# Designing a minibinder against O-acetyl-ADP-ribose deacetylase

The target is a bacterial O-acetyl-ADP-ribose deacetylase.

Target sequence: MAQVLASYRRPDGRVLEAVRGDITEEETDVIVNAANERLAHGGGVAGAIVRRGGREIQEESDRWVREHGPVPTGEAAITGAGRLRARHVVHAVGPRWGMGDEETLLARAVRSALERADEVGARSVAIPAISTGIFGFPKADGVRIIVRAVQEYLDAHPRSAISVLRLCDRDAETAELFAETLKALASPSG

Starting binder: SDNYSPFSRENKERVREVHREFYEIYERYMGRKGRAARREALRELRRILRRALKQIDPNSPEGRRVRRYIKRLFRDHVDAIEDQ

Every structure and verdict on binding here is predicted from a modelled interface, not measured.

## The N-terminal loop and the edges of helix 1

Step 1 changes the binder's Y to R at position 4 and Y to F at position 26. Per the model, this probably impairs recognition relative to the reference, meaning the best design so far (here, the start). Y4 originally rests against target D141 and Y26 against target I134. The variant has no reliable placement, and neither substitution can be blamed alone.

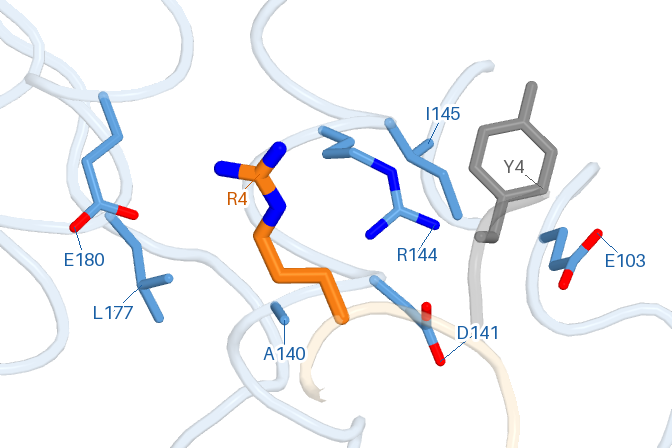
Y to R at position 4, overlaid on the earlier pose near target D141 and R144, with the old side chain gray, the new one orange and target residues blue. Dashes in these pictures mark polar contacts in a single prediction; the text counts only contacts that most of the models share.

Step 2 makes V to L at position 15 and M to H at position 30, which seems unfavorable to predicted binding. V15 grazes target W97, and M30 lies against target G42. The variant docks too uncertainly to show what replaces those contacts.

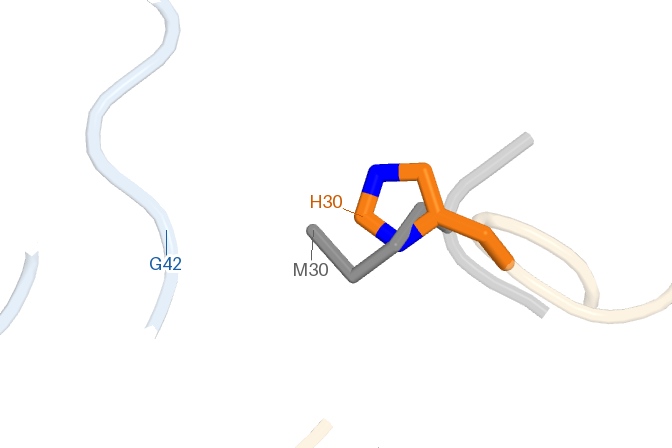
M to H at position 30, beside target G42.

After step 3, N to S at position 3 and E to K at position 27, modelled binding moves downward. N3 has no stable partner, while E27 brushes target R38. Lysine might repel that arginine, but with paired substitutions and no trustworthy pose, that is a guess.

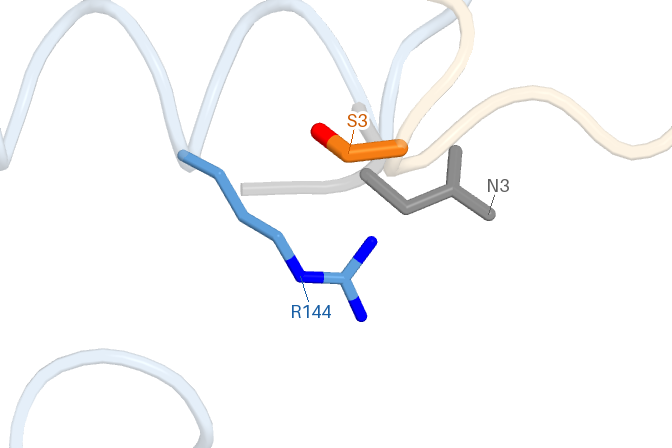
N to S at position 3, with target R144.

Step 4 assesses G to A at position 31, and the binder is predicted to perform like the reference. Neither residue steadily touches the target, and glycine stays.

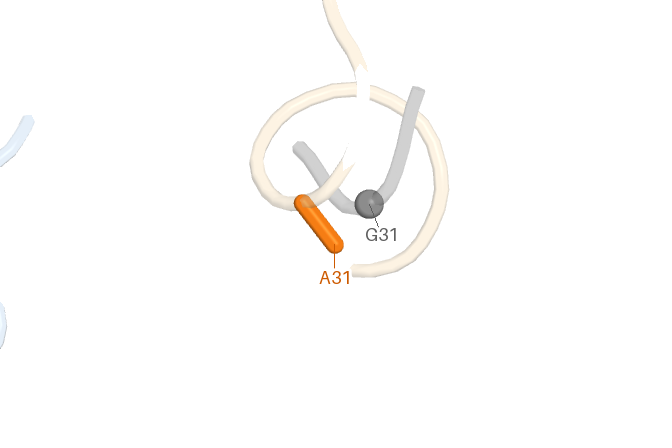
G to A at position 31, with no target residue close enough to draw.

Step 5, Y to F at position 4 alone, probably impairs recognition, per the model. Removing the hydroxyl from the ring beside target D141 leaves no dependable pose, suggesting that this polar group matters here. The start remains the reference.

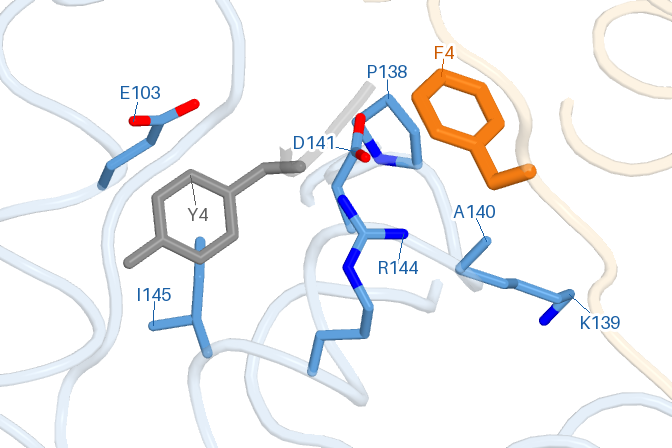
Y to F at position 4, overlaid on the earlier pose near target P138, D141 and R144.

## Helices 1 and 3 around target I134

Step 6, D to T at position 76, seems favorable to predicted binding and is carried forward. Aspartate only skims target I134, whereas threonine settles against target G133, and binder D83 gains a salt bridge to target R170. A neutral side chain with a methyl group plausibly suits this uncharged stretch better than a carboxylate.

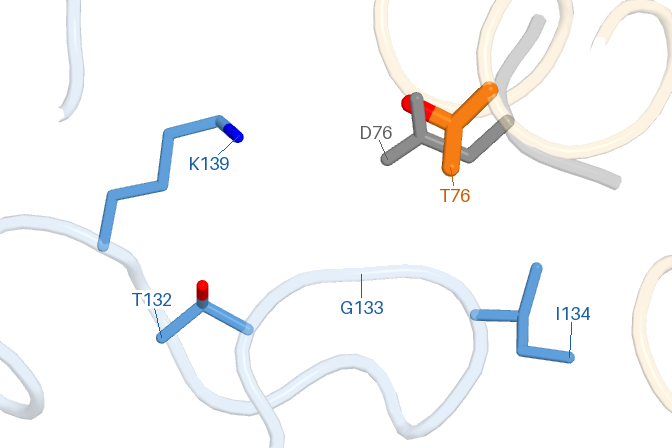
D to T at position 76, with target T132, G133 and I134.

After step 7, A to S at position 80, modelled binding moves neither up nor down, so alanine stays. Both residues lightly touch target I134. Binder H19 gains a hydrogen bond to the target W97 backbone, while T76 leaves target G133 and the salt bridges to target E173 and R170 disappear. Those bridges appear dispensable.

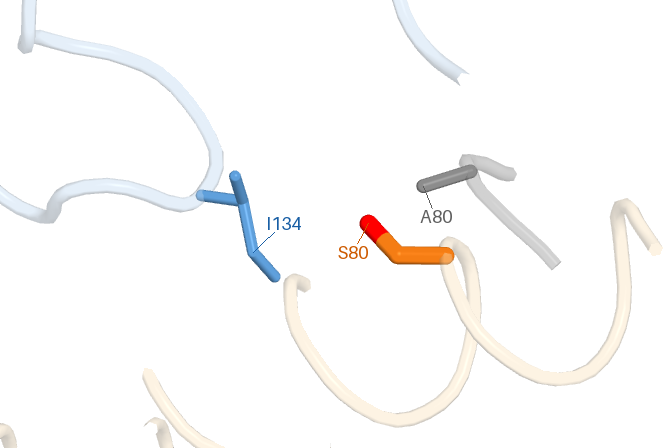
A to S at position 80, beside target I134.

Step 8 assesses H to N at position 19, and the binder is predicted to outperform the reference by a wide margin, replacing it. Histidine hydrogen-bonds to the backbone of target I134 and leans on target F135 and G136. Asparagine instead bonds to the backbone of target W97 and F135.

Binder R20 and H77 also gain hydrogen bonds to the target backbone, at G98 and I134 respectively, although the contacts gained in step 6 are lost. The compact amide, which can both donate and accept hydrogen bonds, may let both helices seat better against these loops.

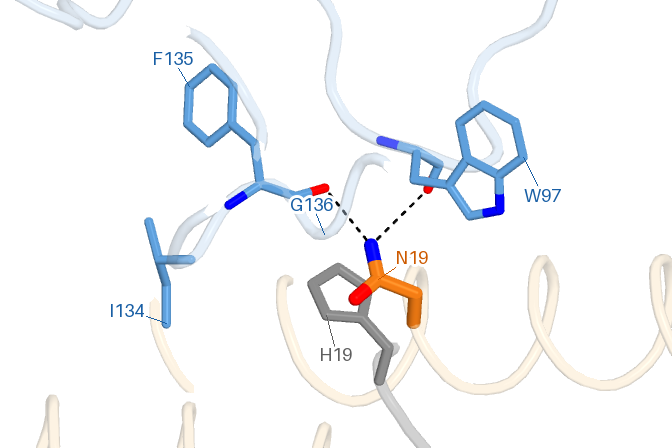
H to N at position 19, among target W97, I134, F135 and G136.

Step 9, Y to F at position 26 alone, probably impairs recognition severely, per the model. The ring still meets target I134, but binder R20, M30 and T76 lose their packing against target G98, G42 and I134, respectively. The hydroxyl may help position the binder, though it has no identified hydrogen-bond partner.

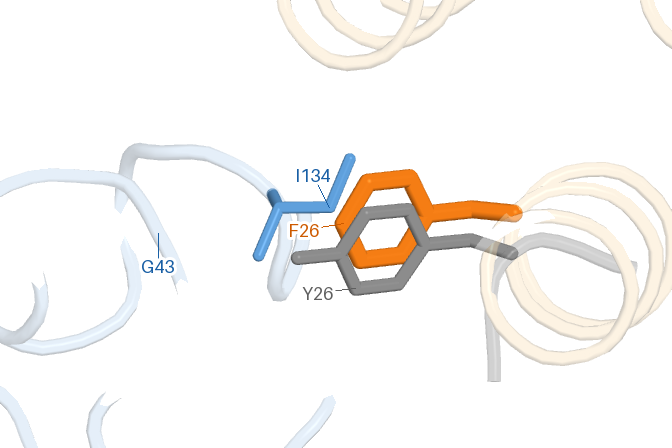
Y to F at position 26, with target G43 and I134.

## Helix 3 and the supporting helix 2

Step 10, I to V at position 81, seems strongly unfavorable to predicted binding. Neither residue holds a target contact, yet the pose shifts. Binder Y69 and L73 engage target G136, while Y4, R20 and M30 lose packing against target W97, G98 and G42. Isoleucine's extra carbon may support the binder's own shape.

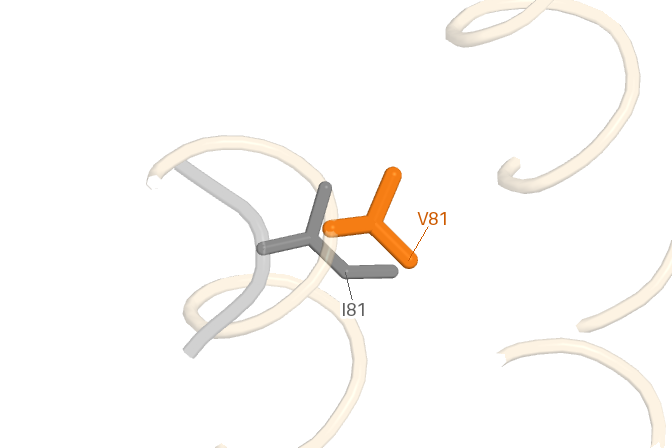
I to V at position 81, with no target residue in drawing range.

Step 11 combines S to A at position 5, Y to R at position 69 and A to G at position 80, and modelled binding drops sharply. The original contacts are all light: S5 with target D141, Y69 with target G136 and P138, and A80 with target I134. No convincing pose remains. Glycine could loosen helix 3, or the lost ring could matter, but the effects cannot be separated.

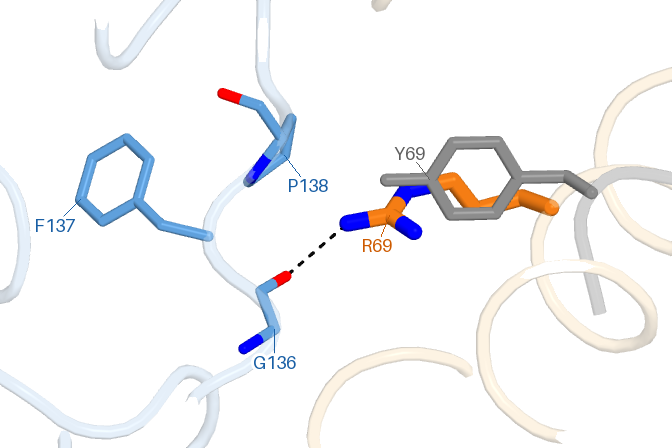
Y to R at position 69, near target G136, F137 and P138.

Step 12 tests I to V at position 48, and the binder is expected to match the reference, which keeps isoleucine. This helix 2 position has no lasting target contact either way. A new hydrogen bond from binder Y4 to target W97 brings no evident benefit.

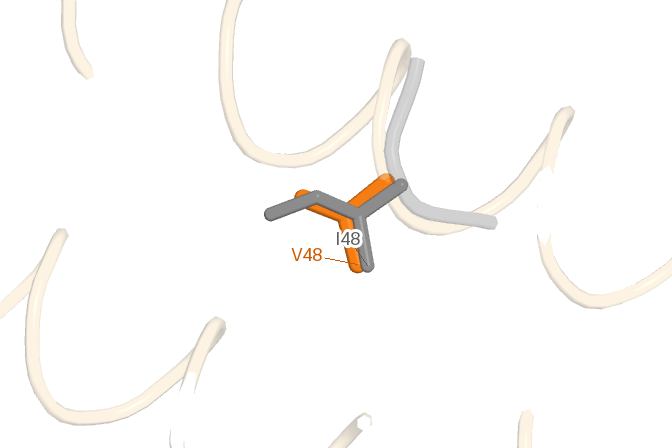
I to V at position 48, with no target residue nearby.

Step 13 pairs E to R at position 40 with H to K at position 77. Per the model, this probably enhances recognition, and both are kept. Position 40 stays off the interface, while lysine preserves histidine's packing and backbone hydrogen bond at target I134. Binder A80 now nestles against that isoleucine too, and Y4 hydrogen-bonds to target W97. Flexible lysine may fit better, but neither substitution is tested alone.

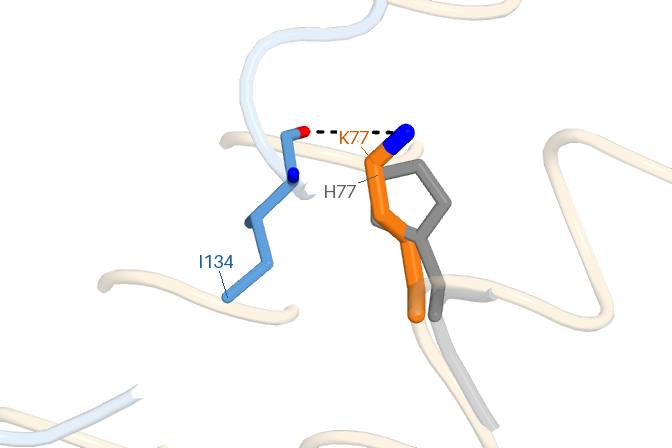
H to K at position 77, beside target I134.

## The aromatic face of helix 1 and its surroundings

Step 14, Y to E at position 26, seems highly unfavorable to predicted binding. The ring against target I134 gives way to a carboxylate, and the binder can no longer be placed with confidence. A charge is probably a poor partner for that hydrophobic side chain.

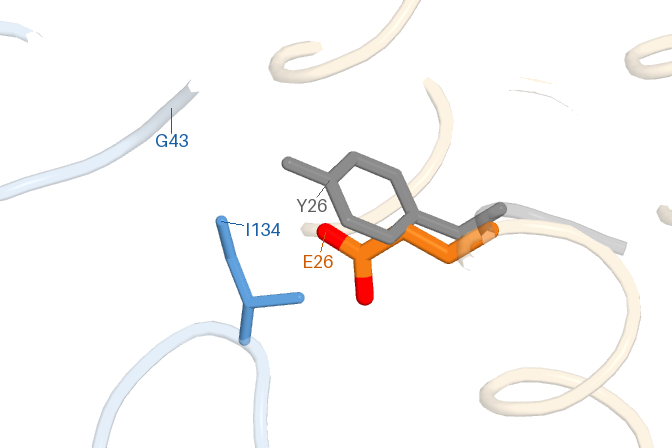
Y to E at position 26, overlaid on the earlier pose near target G43 and I134.

Step 15 makes P to D at position 6, Y to F at position 29 and D to A at position 83. Modelled binding moves upward, and all three enter the reference. None contacts the target consistently before or after. Binder Q84 gains a hydrogen bond to the target G42 backbone as Y4 loses its bond to target W97, so the contacts do not clearly explain the improvement.

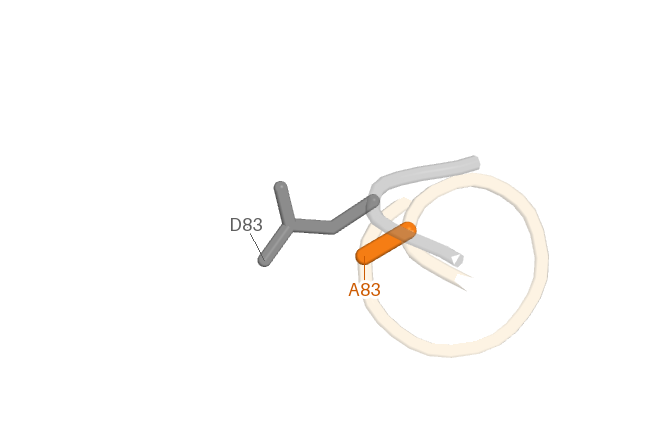
D to A at position 83, with no target residue near enough to show.

Step 16 assesses Y to D at position 23, and the binder is predicted to underperform the reference. Tyrosine spans target R96, I134 and F135, while aspartate reaches only target R96. A new salt bridge from binder E27 to that arginine apparently cannot make up for the lost hydrophobic contact.

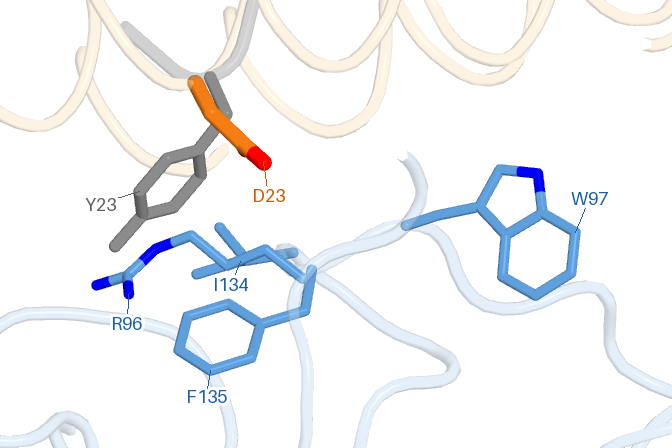
Y to D at position 23, among target R96, W97, I134 and F135.

Step 17 combines Y to F at position 4, Y to L at position 26 and T to N at position 76. Per the model, recognition probably suffers greatly. F4 still meets target W97 and P138, and L26 and N76 still meet target I134. Binder N19 and Y69 even gain packing, but R20, M30 and A80 lose theirs. This resembles step 9, hinting at position 26 without isolating it.

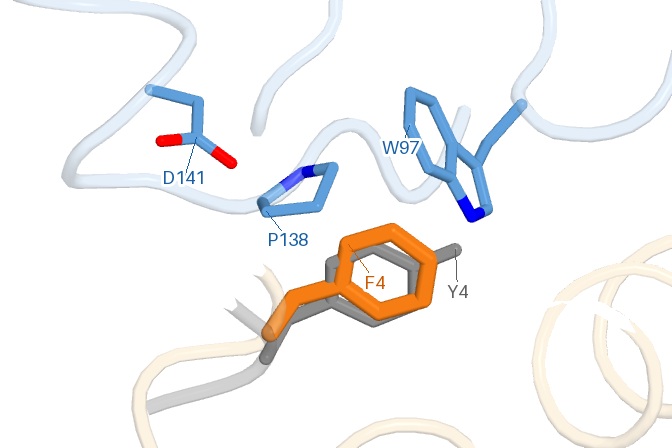
Y to F at position 4, with target W97, P138 and D141.

Step 18, R to Q at position 32, seems inconsequential for predicted binding. Neither side chain at this loop position engages the target steadily, and the reference stands.

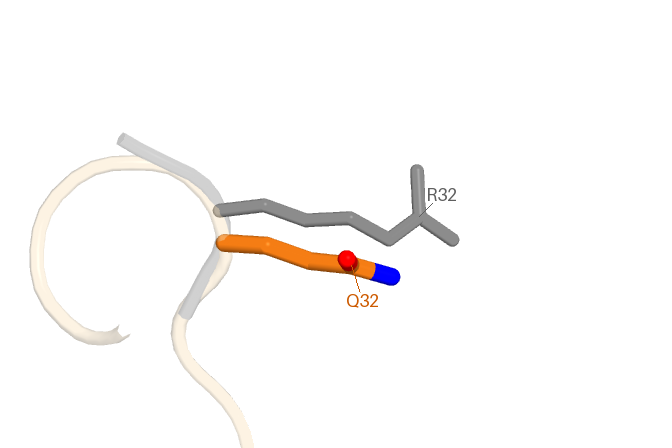
R to Q at position 32, with no target residue within drawing distance.

## The interface as a whole

The best design comes from step 15 and is predicted to bind far better than the start. It carries D6, N19, F29, R40, T76, K77 and A83.

Final binder: SDNYSDFSRENKERVREVNREFYEIYERFMGRKGRAARRRALRELRRILRRALKQIDPNSPEGRRVRRYIKRLFRTKVDAIEAQ

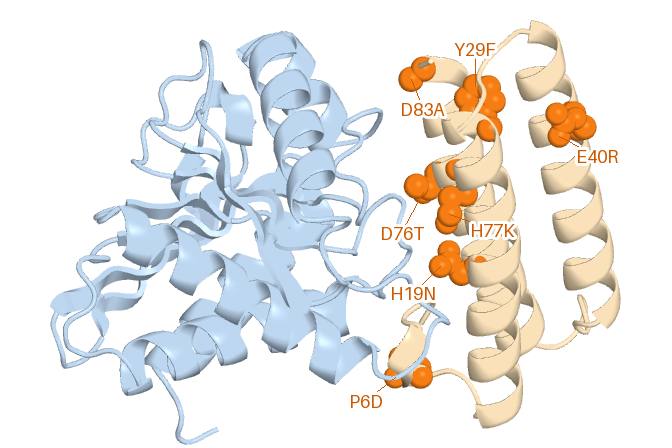
The final complex, with the target pale blue, the binder pale orange and side chains that differ from the start as orange spheres.

The predictions favor a binder that surrounds target I134 and hydrogen-bonds to the backbone of nearby loops. For packing, they favor tyrosines at binder positions 23 and 26, neutral threonine at 76 and a small residue at 80, where alanine and serine fare alike. For backbone bonding, the clearest preference is a compact amide at 19, accompanied by the long polar side chains of R20, K77 and Q84. Around the rim, Y4 covers target W97 and P138, R16 pairs with target E102, and M30 rests on target G42.

The predictions argue against acidic residues at binder positions 23, 26 and 76, against removing the hydroxyl of Y4 or Y26, and against shortening I81, even though it makes no steady contact with the target.